# Reshaping a nanobody interface with BrxF

The target is BrxF, a P-loop-containing protein of the BREX-3 system from Clostridia, possibly just one domain of it. The binder is a 123-residue nanobody, numbered sequentially rather than by an antibody scheme. Every structure here is predicted, and binding is judged from those models without any measurement.

Target sequence: MKEKVMGATFKFSSMNKVEIEKLMKPLILCVRQDKITSYISEYNVLSVNGLLSKNLLRYEFDKRSIFITDEFNKIIDNINDPILIKDFEILFDPAFQLDVLKLFIMANRKKRVTVLWCGKYKNGRLIFAEPEYEDYKSYNISDYDISCIV

Starting design: QVQLQESGGGLVQAGGSLRVSCAASGRTSSIKIMAWFRQAPGKEREFLAAMNSVGDTLYGDSVRGRFTISRDYAKNSVDLQLDGLRPEDTAVYYCAADTANILTVEPEDYDYWGQGTQVTVSS

This is the structural model for those sequences.
Amino acid sequence: MKEKVMGATFKFSSMNKVEIEKLMKPLILCVRQDKITSYISEYNVLSVNGLLSKNLLRYEFDKRSIFITDEFNKIIDNINDPILIKDFEILFDPAFQLDVLKLFIMANRKKRVTVLWCGKYKNGRLIFAEPEYEDYKSYNISDYDISCIV
Amino acid sequence: QVQLQESGGGLVQAGGSLRVSCAASGRTSSIKIMAWFRQAPGKEREFLAAMNSVGDTLYGDSVRGRFTISRDYAKNSVDLQLDGLRPEDTAVYYCAADTANILTVEPEDYDYWGQGTQVTVSS
């Protein structure tokens, strides 16, 4: 059946017409931060890399992949919504084997989550890194229950 | 390759309702977004509403709460229900479609256009 969940993509010029409060899915921003300042001015910013890395230090190196999802969720639990997630390249480390978009979808079930994408958008895909790197990822937006601004 | 045909326009009194429909033919499986615009004489084309294939919608500010975009799967059409009509809603109403799966208010982003249907609202 072809009408399974598909991500929605909106042009940036349409952002002020998106009813963000009614979205049941995370909002992924694939635009420069300076273009969206007025839209996110009241958001509680979560910069993930440093905080998550610090929290993982209490685990042995080979145990970190077991606990990273729990530690990420604890960070989300301690921040009031609406949340802007940025600086999350650590989540793409191949040792963790995470589906990063699914992690954001699950977080959005508990709190209003908006994500400033740390890669690029191309042809219906969210992309992190380049194909020659071990942390490269390419997500087909239509496979995920997300909303993207491009 | 894709042809769009509007129907349902006409004359209606202020406060009334009208339903306009857009039927697509040709290679319709490639269509990802359908939208409605309108253009009054001497005005620029105005975005009204858009819908993707799974029912996500986008509305123009001037029509939010009054107009409703919907899909009729049996007729393979996208309809716009026009409620609370006012004389300033008088315009030619155009259906548009695009194959990129990006909801947009920009008319230049839509590759396919219908011929339009006239809606006239009398006071």

The nanobody sits mainly against the target's N-terminal region. In CDR3, L103 forms backbone-to-backbone hydrogen bonds with target strand residues T9 and K11 and rests on F10, while I102 nestles against all three, plus Y121 and V150. Binder T104 leans on target K11, D109 forms a salt bridge with it, and V105 and E106 reach helical S14 and S13, respectively.

In CDR2, V54 touches target M6, D56 touches A8, and L58 lies against F10 and K17. Framework residues D61 and R64 form salt bridges with target K17 and E19, respectively.

Each design below modifies the best one so far, called the working design, and is compared with it.

## Design 1: V105N

V105N gives a better predicted binder. This CDR3 position keeps its packing and backbone hydrogen bond with target S14, and asparagine adds another hydrogen bond to that serine. An amide plausibly suits a small polar neighbor better than valine's hydrocarbon does. Binder L58 also gains contact with target E19, and R64 with V18. This becomes the working design.

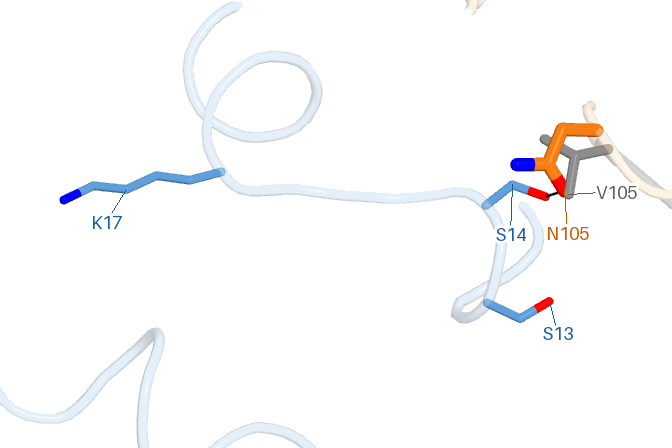
V105N beside target S13, S14 and K17, with the old side chain gray, the new one orange and target residues blue. Only one of the repeated predictions is pictured each time, with dashes for its possible hydrogen bonds; the description keeps to bonds found in a majority of the models.

## Design 2: S53R

S53R leaves predicted binding about the same. Neither serine nor arginine at this CDR2 position makes lasting contact with the target, so the added charge apparently finds no partner. S53 stays.

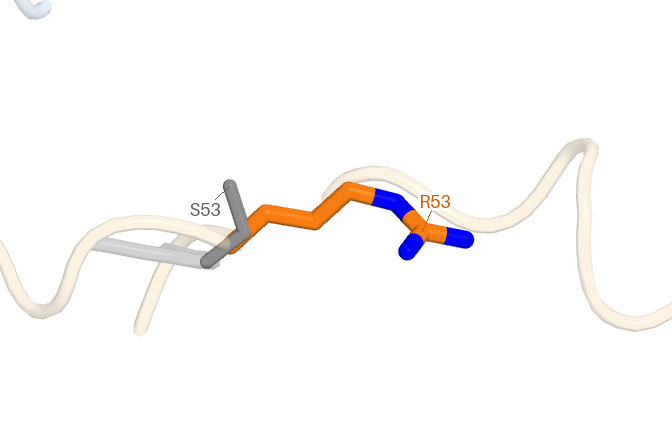
S53R, with no target residue close enough to draw.

## Design 3: Y59N, I102E, E106G

With Y59N, I102E and E106G, the modelled interface deteriorates sharply, and the nanobody can no longer be placed reliably. Y59 only grazed target E19 and K22. However, I102E puts a charge where isoleucine met F10, Y121 and V150, and E106G removes the side chain that formed a salt bridge with target K11 and a hydrogen bond with S13. Either could be costly, but their effects cannot be separated. All are discarded.

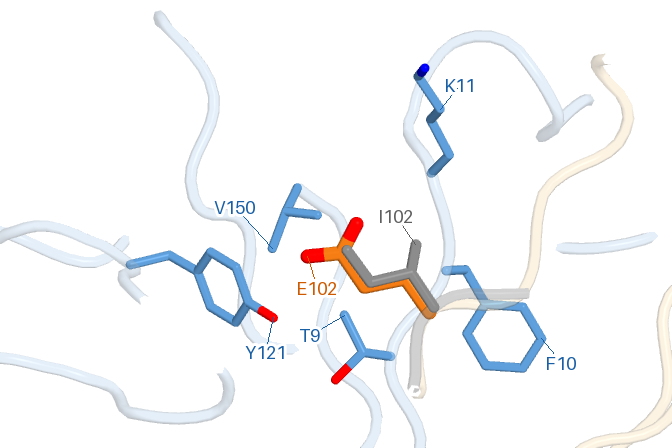
I102E laid onto the earlier design's pose, among target T9, F10, K11, Y121 and V150.

## Design 4: L103F

The modelled interface improves with L103F. The backbone bonds to target T9 and K11 persist, as does packing on F10, although binder I102 loses touch with V150. An aromatic ring may sit well against F10, but the contacts alone do not explain the gain. F103 joins N105 in the working design.

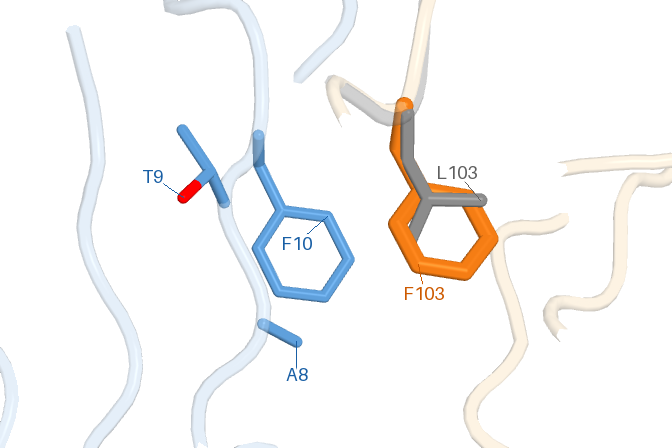
L103F next to target A8, T9 and F10.

## Design 5: L58M

L58M makes a far poorer predicted binder. Leucine in CDR2 was seated against target M15 and E19, whereas methionine merely brushes F10 and E19. Binder D61 now lies near the similarly negative E19, and R64 loses V18, though I102 regains V150. Leucine's branched shape may help position this side of the nanobody, and it is retained.

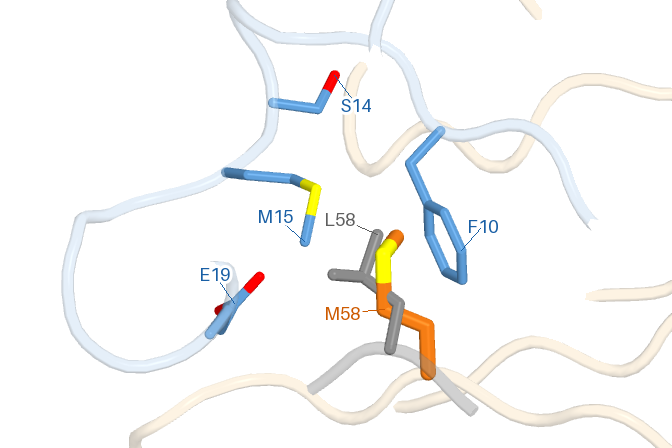
L58M with target F10, S14, M15 and E19.

## Design 6: K32I, L58S, Y59V

Predicted binding falls steeply with K32I, L58S and Y59V, and no dependable pose emerges. K32 in CDR1 had no regular target contact, and Y59 had little. Shrinking L58 to a polar serine is the likeliest cause, given design 5, but it is not tested alone. None is kept.

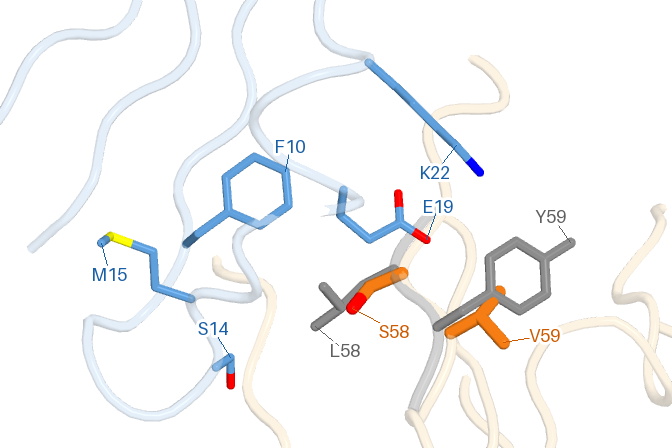
L58S and Y59V near target F10, S14, M15, E19 and K22.

## Design 7: Y59F, N101H, I102T

Together, Y59F, N101H and I102T leave the modelled interface about as good as before. F59 gains a backbone hydrogen bond to target E19, and H101 in CDR3 stays marginal, skimming T9. The smaller T102 holds T9, F10 and K11 but loses Y121. Gains and losses may cancel, and the working design stands.

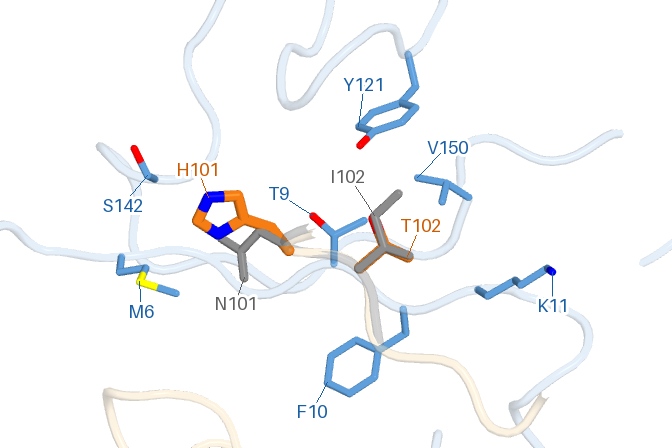
I102T and N101H with target M6, T9, F10, K11, Y121, S142 and V150.

## Design 8: S53R

Now in the background containing F103, S53R again makes no real difference to predicted binding. Arginine still fails to engage the target, so serine remains.

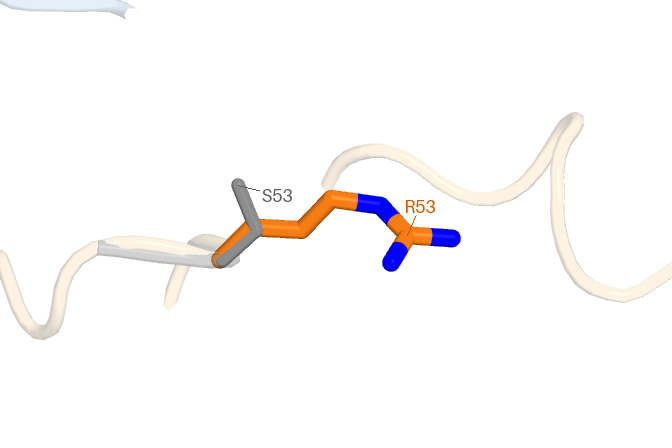
S53R, without any target residue near enough to be shown.

## Design 9: E106W

E106W is a much poorer predicted binder, with no trustworthy placement on the target. Glutamate lay against target K11, paired with its charge and hydrogen-bonded to S13. Tryptophan is neutral and bulky. Since design 3 also removes this glutamate and fails, lost polar interactions are a plausible common cause. E106 is kept.

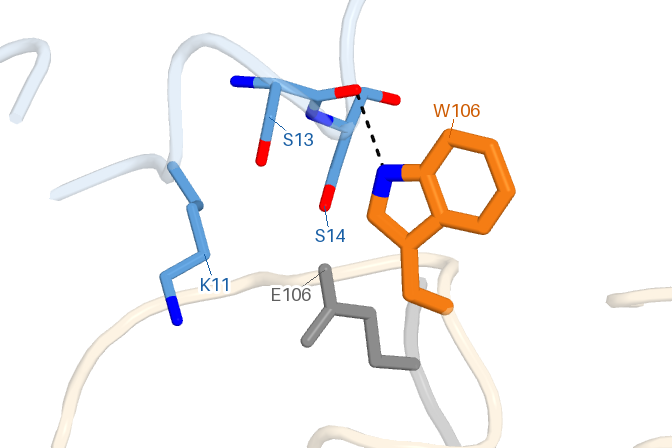
E106W beside target K11, S13 and S14.

## Design 10: T57R, Y59F, I102T

The modelled interface deteriorates with T57R, Y59F and I102T. In CDR2, R57 only grazes target F10, and F59 makes just glancing contact with E19. T102 retains T9, F10 and K11 and hydrogen-bonds to Y121 in place of packing against it. Design 7 shares Y59F and I102T, which casts suspicion on T57R, but it also carries N101H, so the comparison is not clean. The set is dropped.

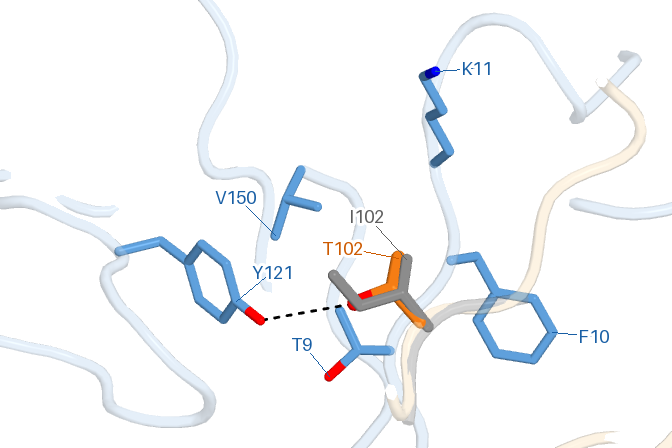
I102T among target T9, F10, K11, Y121 and V150.

## Design 11: N105T

N105T yields a poorer predicted binder. Threonine makes the same kinds of contact with target S14 as asparagine, and binder V54 gains packing on target V5, so the contacts do not account for the loss. Threonine and valine both branch close to the backbone, and that shape may fit less well here. N105 stays.

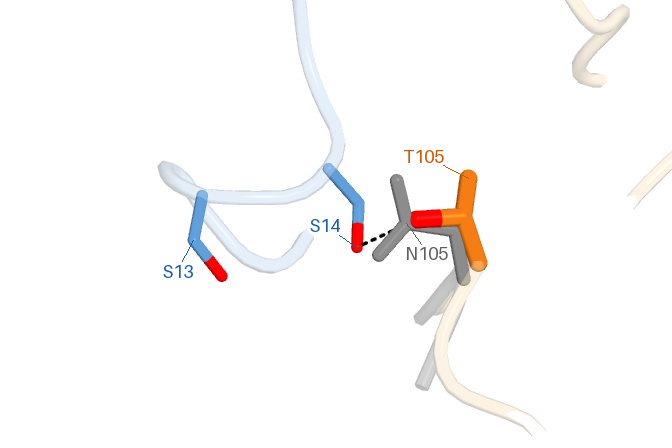
N105T next to target S13 and S14.

## Design 12: V54G, D98T, F103L

Combining V54G, D98T and F103L produces a better predicted binder. Glycine gives up valine's faint contact with target V5, and CDR3 position 98 has no consistent target contact before or after. L103 preserves the backbone bonds and F10 packing, while binder I102 recovers V150. Removing a side chain or a charge could alter how the loops settle, but no single substitution can take the credit, especially as phenylalanine beat leucine in design 4. All three enter the working design.

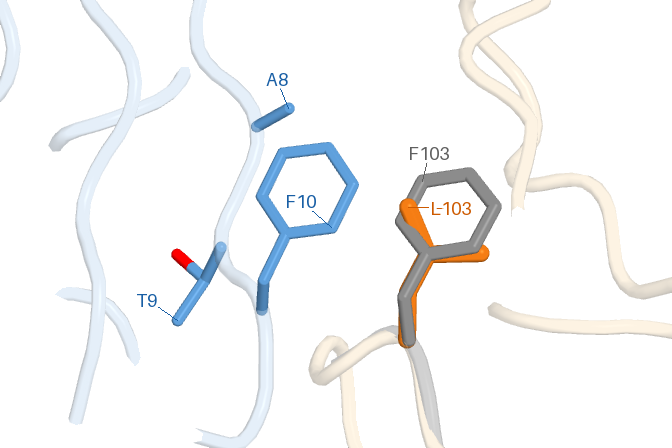
F103L against target A8, T9 and F10.

## Design 13: I102F

With I102F, the modelled interface deteriorates. Phenylalanine keeps target T9, F10 and K11 but loses Y121 and V150, while binder N101 picks up target G124. The flat ring seems to fit this nook less well than isoleucine, which is retained.

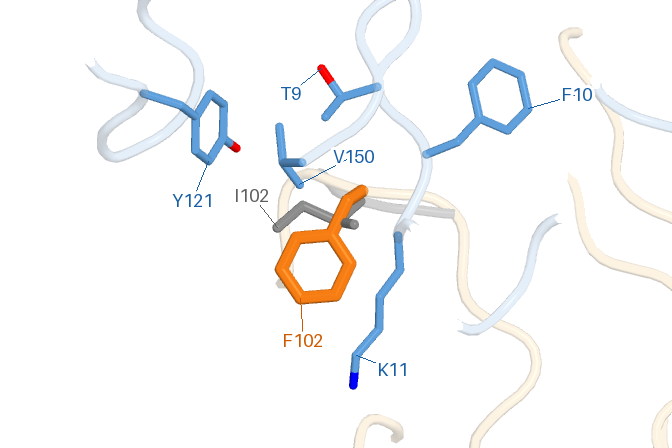
I102F with target T9, F10, K11, Y121 and V150.

## Design 14: Y59K, L103W, D109Y

Y59K, L103W and D109Y make a far poorer predicted binder, which adopts a different pose. W103 pairs its backbone with target V45 and S47 instead of T9 and K11, and rests on I79. Y109 hydrogen-bonds to target D87, the K11 salt bridge is gone, and K59 finds no stable partner. Extra bulk at 103 or lost charge at 109 could each disfavor the original site. None is carried forward.

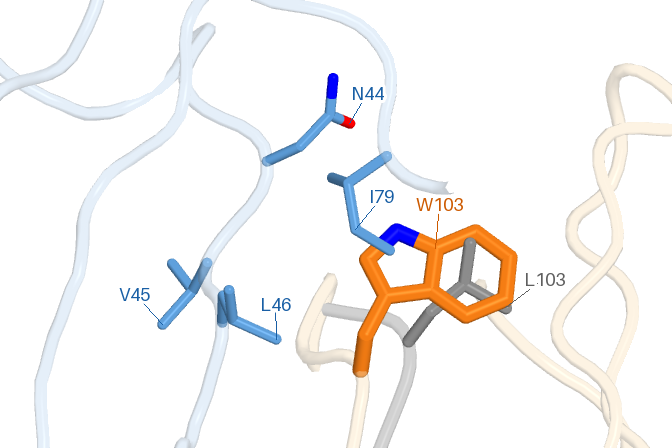
L103W near target N44, V45, L46 and I79, with the old binder laid onto the new pose.

## Design 15: G54M

G54M is a poorer predicted binder. Methionine packs against target V5, where glycine had no persistent contact, so an added contact need not help. The CDR2 loop may prefer glycine's flexibility or small size, and G54 stays.

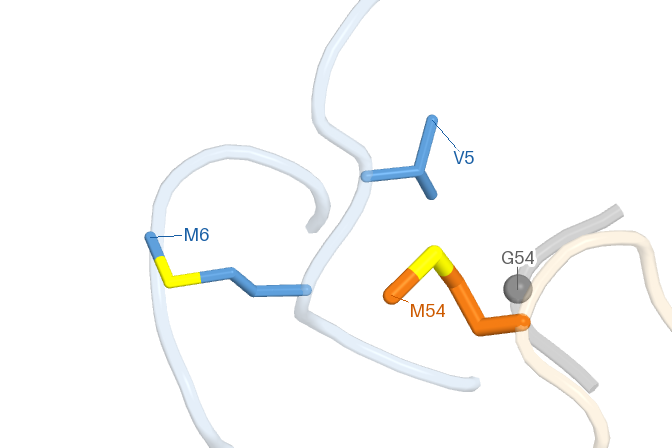
G54M beside target V5 and M6.

## The final design

Design 12 is the best overall. It differs from the start by V54G, D98T and V105N, with position 103 back to leucine. It is a far better predicted binder than the starting design, and its interface is modelled with confidence.

Final sequence: QVQLQESGGGLVQAGGSLRVSCAASGRTSSIKIMAWFRQAPGKEREFLAAMNSGGDTLYGDSVRGRFTISRDYAKNSVDLQLDGLRPEDTAVYYCAATTANILTNEPEDYDYWGQGTQVTVSS

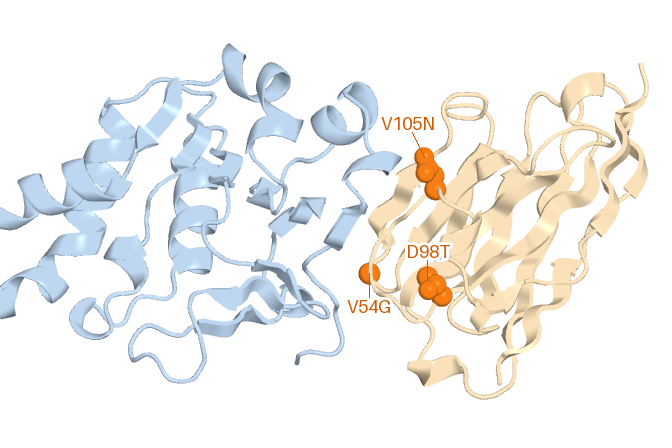
The final complex, with the target pale blue, the binder pale orange and side chains that differ from the start as orange spheres.

## What this target wants

The predictions favor a CDR3 whose backbone pairs with target T9 and K11, with leucine or phenylalanine at 103 against F10. At 102, isoleucine reaches Y121 and V150, and no replacement tried improves on it. At 105, asparagine suits target S14 better than valine or threonine.

Acidic side chains at 106 and 109 appear worth preserving near target K11. D109 keeps its salt bridge in the final model, and replacing E106 is costly, although it is not among that model's main contacts.

On the other flank, the models favor leucine at 58 against target E19, alongside the salt bridge from binder R64. Binder D56 pairs with target K25, and D61 hydrogen-bonds to N16. Glycine is preferred to methionine at 54, while arginine at 53 adds nothing.

The predictions argue against replacing L58, putting phenylalanine at 102, or trading the acidic CDR3 residues for bulky aromatics.